# Tuning a nanobody against the PduT BMC domain

The target is a BMC domain of PduT, a bacterial microcompartment shell protein from Citrobacter freundii.

Target sequence: AIGILELTSIAKGMEAGDAMLKSANVNLLVSKTICPGKFLLMLGGDVGAVQQAIATGTSLAGDMLVDSLVLPNIHASVLPAIS

Starting nanobody: EVQLVESGGGVVQPGGSLRLSCAASGFTISDYVMYWYRQAAGIERELIASIIIYDITFYVDSVKGRFTISRDNSENTMYLQMNSLRAEDTGLYYCAANEKPRRGGIVPPYLYWGQGTLVTVSS

The predicted pose of the binder on its target:
């Protein structure tokens, strides 16, 4: 599964990413700025671990959360191609 | 009504190229996660490429570097550019989609499917 978290703060994004990696057995796939003022996190792992990590990151993001997503159909071993 | 229509399949020699199209109607493709699957004879349908938010793409190792997924939001159409085709790429190619949840969370595993387009790579 792939988990995605989008935030309006780079600093909050880094804090959330650290907490998510500590809270569940997931791998960080993407951690980068997108568009002015937005930050994207992407994680891979099994569905339960990814759901737990996204729940943790969502709680920490608070008002800075733009969106969160869990994609169960994409295997964690697939590497993203960032354009 | 959600509808996906593939086109562009055909017969091609090894090393050749094809571009598949997936025209979508009933939804805006930028609001969805889009996929390409393929099914060779006697094998389960396999995910080969996907495109998600911000046009981030995923590929399985067997097609990485040879296939490129893309989409044109103005035409509401997804594409698969297939280069350096091999005999093992022969099969039915399907586009698929699922809606991104409005409040976020897990995307349901149920996919909308196209009819499939046949690609044959033969010498």

All structures and binding effects here are computed, not measured. Numbering runs sequentially along each chain rather than by an antibody scheme, and residues belong to the nanobody unless marked as the target's.

The site is largely hydrophobic, with exposed strand edges. CDR2 covers target I2, M42, I74, V78 and P80, chiefly through F58, while Y54 hydrogen-bonds to target E6 and T57 pairs its backbone with target A81. CDR3 runs along target residues 68–72, where G105 and V107 make main-chain hydrogen bonds. Each mutant is built on and compared with the incumbent, the best design so far.

## 1. I53→M and K100→Y

This pair is predicted to be advantageous and becomes the incumbent. M53 still only grazes target I4, now brushing target L69 too, and Y100 rests on target L69 as the lysine did. V33 and V107 each lose some packing, so the contacts do not explain the gain.

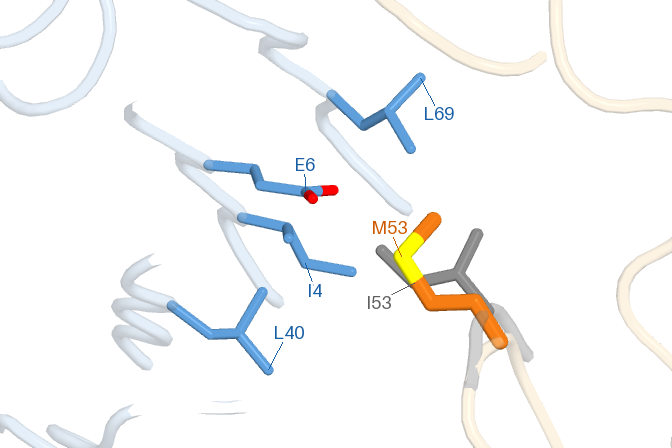
I53→M near target I4, E6, L40 and L69, with the old side chain gray, the new one orange and target residues blue. The close-ups each come from a single predicted structure, whose polar contacts are dashed; the text follows the consensus of the predictions, so the two can differ.

## 2. M53→I, Y100→R and I106→V

Together these swaps are expected to hurt. R100 adds a salt bridge to target D67, I53 remains peripheral, and V106 keeps the isoleucine's partners, target Q51, V70 and P72. However, the backbone hydrogen bonds from G105 to target S68 and from P109 to target N73 disappear, which may outweigh the new charge pair.

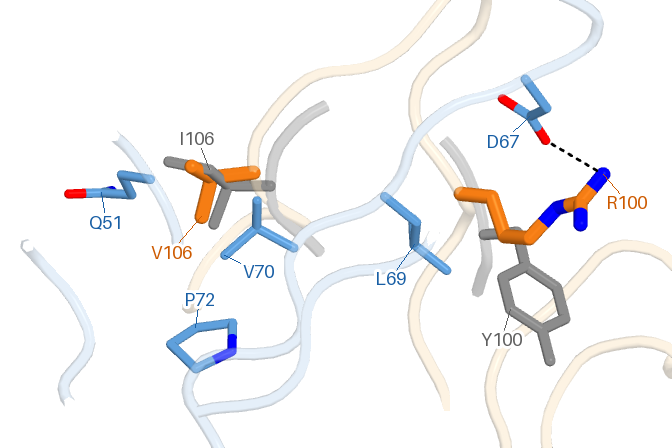
I106→V and Y100→R with target Q51, D67, L69, V70 and P72.

## 3. F58→Y and G105→T

The combination is predicted to be severely damaging, and the complex cannot be modelled reliably. Tyrosine could push a hydroxyl into the greasy patch around F58, while a branched threonine could disturb the pairing of G105 with target S68 and V70. Both explanations are conjecture.

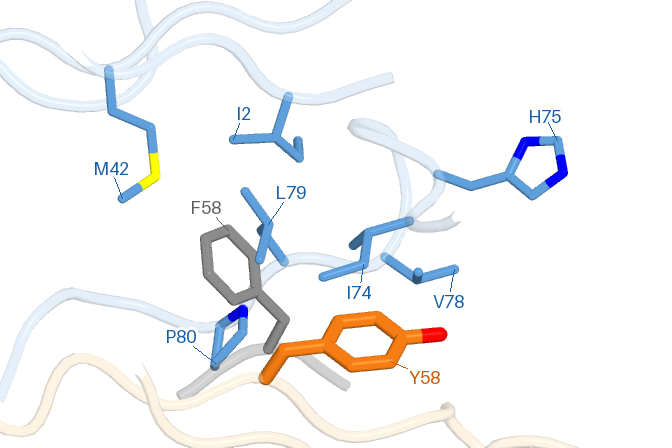
F58→Y with target I2, M42, I74, V78 and P80.

## 4. G104→R and P109→F

These swaps are expected to hurt slightly. Where glycine skimmed the surface, R104 lies along target L65–D67, bonding to the backbone of target V66 and forming a salt bridge with target D67. F109 keeps the backbone bond to target N73 and adds packing against target V47 and P72. The richer contacts leave the small setback unexplained.

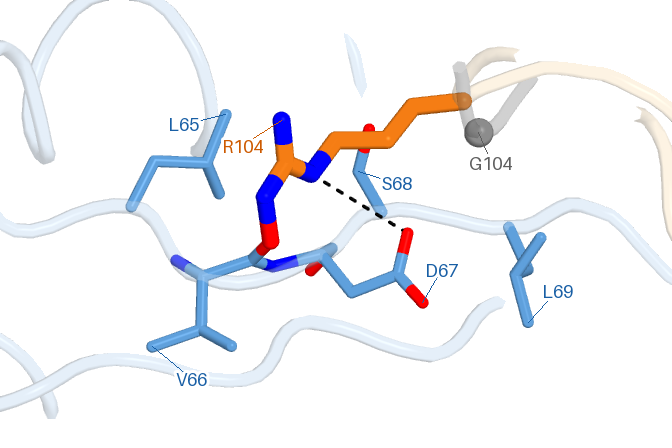
G104→R beside target L65 through L69.

## 5. N98→S, V107→G and L111→Y

This mutant is predicted to be tolerated, with no clear gain, so the incumbent stays. S98 gives up a faint contact with target N73, while Y111 gains a hydrogen bond to it. G107 loses the valine's packing on target L71 but keeps its main-chain bond to target V70. V33 now meets target L71, perhaps compensating.

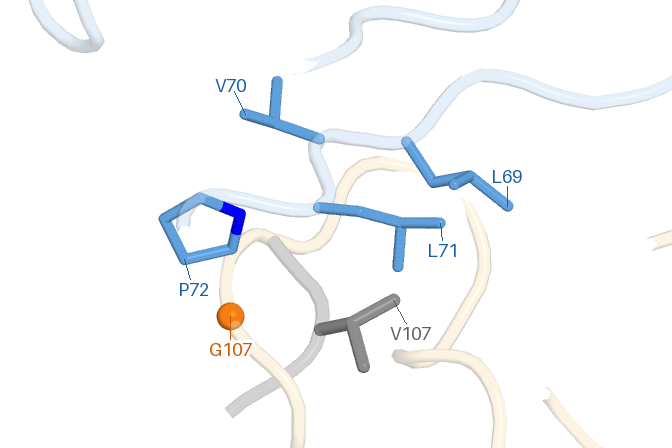
V107→G beside target L69, V70, L71 and P72.

## 6. F58→L and Y100→R

The pair is predicted to be roughly neutral and is not carried forward. The smaller L58 holds target I74, V78 and P80 but lets go of target I2, M42 and L79. R100 stays against target L69 and again pairs with target D67. Either both swaps are mild, or the salt bridge offsets the lost hydrophobic coverage.

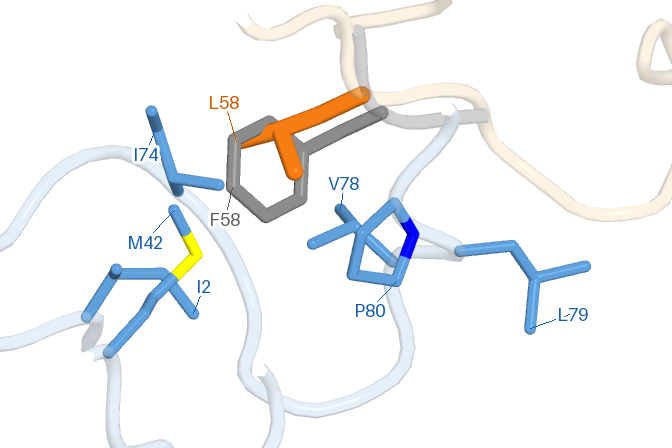
F58→L among target I2, M42, I74, V78, L79 and P80.

## 7. Y54→L and I106→S

These changes are predicted to be damaging. Leucine cannot reproduce the tyrosine's hydrogen bond to target E6 and only brushes target I34. S106 gains a hydrogen bond to target Q51 and stays on target V70, but no longer covers target P72. Both positions surrender packing, so either could be responsible.

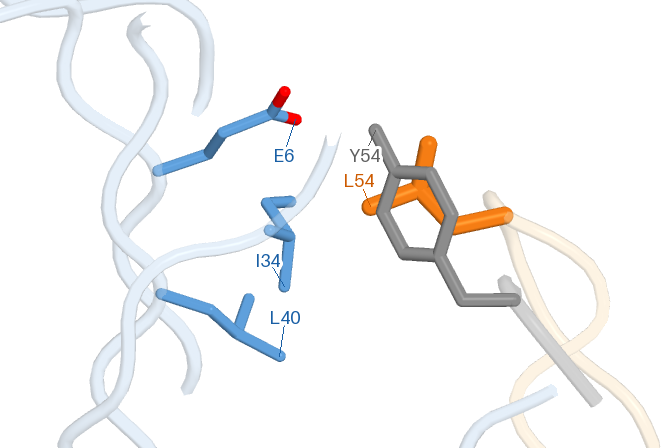
Y54→L near target E6, I34 and L40.

## 8. I56→V, F58→L and G104→V

This trio is expected to hurt. V56 still sits on target M42, L58 again covers less than phenylalanine, and V104 makes only a glancing contact with target S68. More telling, neighbouring G105 loses its backbone bonds to target S68 and V70. A β-branched residue at 104 may distort the loop, though the swap is not tested alone.

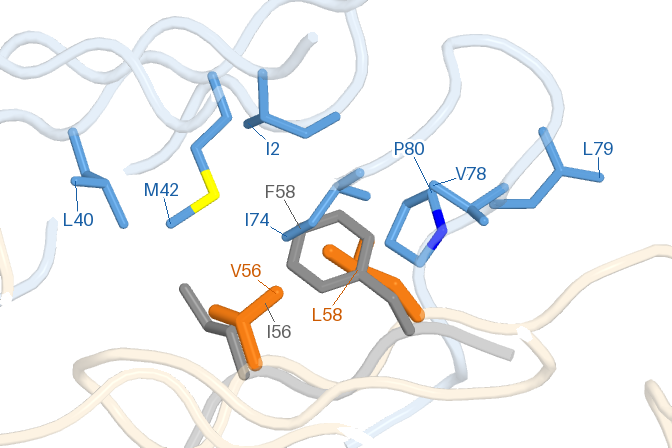
F58→L and I56→V with target I2, L40, M42, I74, V78 and P80.

## 9. Y54→N, Y59→F and G105→F

The set is predicted to be damaging. F59 gains a backbone bond to target L79 and packing on target A81. F105 reaches target I54 and A55, keeping the backbone bond to target V70 but not that to target S68. The short N54, however, loses hold of target E6 and I34, which echoes mutant 7 and suggests that the tyrosine's reach matters.

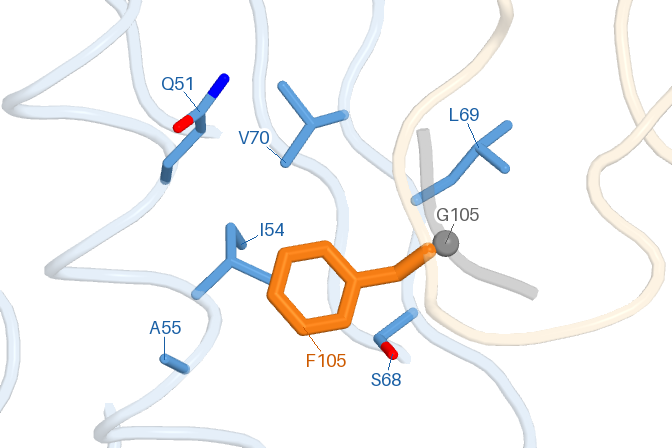
G105→F with target Q51, I54, A55, S68 and V70.

## 10. N98→S, V107→G and P109→D

This combination is expected to help, and it takes over as the incumbent. S98 has no lasting contact, while G107 and D109 preserve the backbone bonds to target V70 and N73, respectively. Target L71 loses the valine but picks up V33 and Y100.

Mutant 5 shares the first two swaps and is neutral, so the difference lies in gaining D109, keeping L111, or both. Aspartate makes no new contact, so any benefit from it may come through loop conformation.

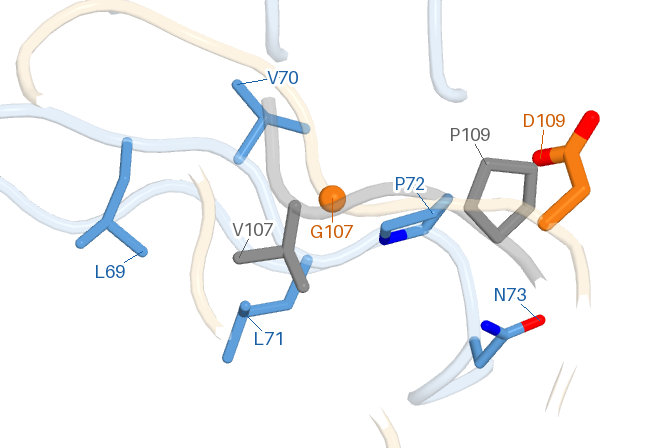
V107→G and P109→D along target L69 through N73.

## 11. G107→A and D109→G

These swaps are predicted to be slightly advantageous, and both are carried forward. The alanine methyl restores packing from position 107 onto target L71 without sacrificing the bond to target V70, and I52 also settles on that leucine. G109 still bonds to target N73, suggesting that the aspartate side chain is dispensable.

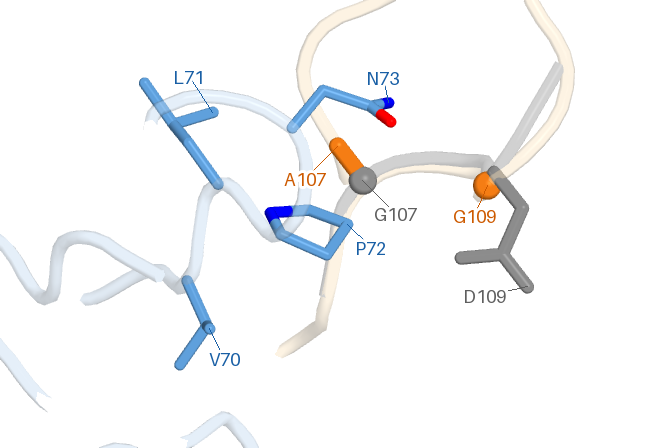
G107→A and D109→G along target V70 through N73.

## 12. F58→L and A107→G

The mutant is predicted to be tolerated but does not displace the incumbent. L58 trades target I2 for target M42 and retains target I74, V78 and P80. G107 leaves target L71 while keeping its backbone bond. Neither the aromatic ring nor the methyl appears essential in this setting.

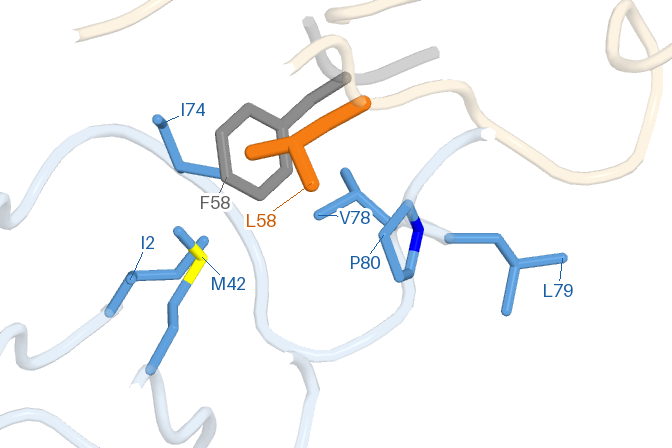
F58→L against target I2, M42, I74, V78 and P80.

## 13. Y54→F and A107→L

This pair is expected to hurt badly, and no dependable bound arrangement emerges. Phenylalanine lacks the hydroxyl that suits target E6, and leucine may be too bulky where position 107 lies against target V70 and L71. Without a trustworthy structure, neither idea can be checked.

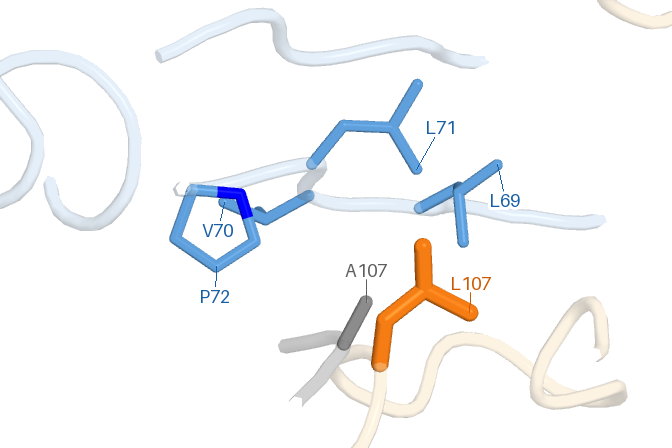
A107→L beside target L69, V70, L71 and P72.

## 14. S98→D, Y100→R and I106→V

Together these are predicted to be strongly damaging. D98, like serine, finds no stable partner. R100 gives up the tyrosine's packing on target L71 and bonds to the backbone of target V70, with no salt bridge this time. V106 keeps target Q51 and V70 but shifts from target P72 to target I54. With I52 also leaving target L71 and S50 leaving target I74, the cost may reflect a broader rearrangement.

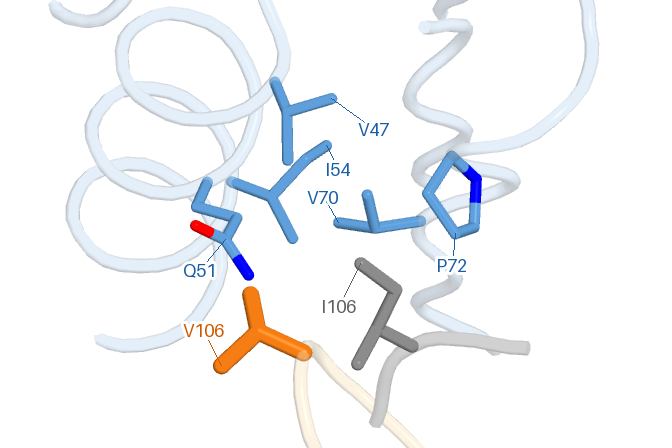
I106→V with target V47, Q51, I54, V70 and P72.

## 15. F58→L, I106→Y and G109→P

These swaps are expected to hurt greatly. L58 loses target I2, Y106 exchanges target P72 for target V47, and P109 leans on target P72 without the backbone bond to target N73. Since L58 can be tolerated and proline supports that bond in earlier designs, the bulky Y106 is a plausible but unproven cause.

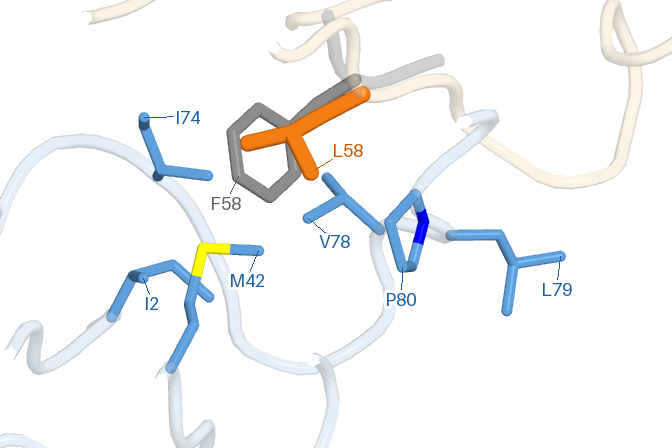
F58→L near target I2, I74, V78 and P80.

## The resulting design and what PduT wants

The best design is mutant 11, which differs from the start by I53→M, N98→S, K100→Y, V107→A and P109→G. It is predicted to be a large improvement, although its modelled interface is only moderately certain.

Final sequence: EVQLVESGGGVVQPGGSLRLSCAASGFTISDYVMYWYRQAAGIERELIASIIMYDITFYVDSVKGRFTISRDNSENTMYLQMNSLRAEDTGLYYCAASEYPRRGGIAPGYLYWGQGTLVTVSS

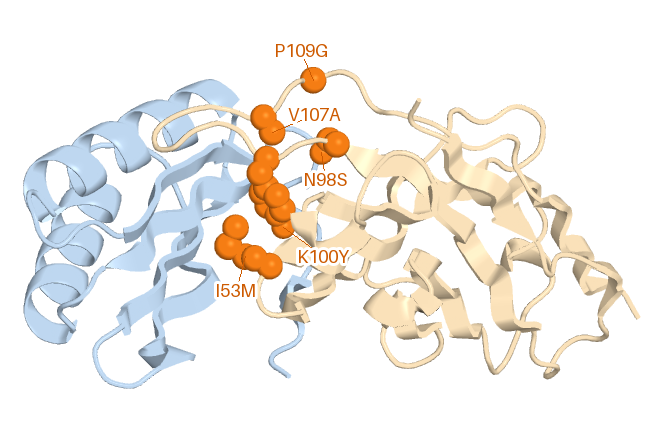
The final complex, with the target pale blue, the nanobody pale orange and side chains that differ from the start as orange spheres.

The predictions favor a CDR3 whose backbone follows the target's strand edge: G104 bonds to target S68, G105 and A107 to target V70, and P108 and G109 to target N73. Glycine at 104 and 105, alanine or glycine at 107, and glycine or aspartate at 109 fit this arrangement best. They also favor isoleucine at 106 against target Q51, V70 and P72, and nonpolar cover for target L71 from V33, I52, Y100 and A107.

In CDR2, they favor tyrosine at 54, able both to bond to target E6 and to lie on target I34. Position 58 suits a hydrophobe over target I74, V78 and P80, with leucine sometimes an adequate substitute for phenylalanine. On either side, T57 and Y59 pair their backbones with target A81 and L79.

Because every mutant combines swaps, these preferences remain inferences. On balance, the predictions argue against replacing Y54 or I106, adding bulk at 104 or 105, placing leucine at 107 or tyrosine at 58, and counting on a salt bridge to target D67 for improvement.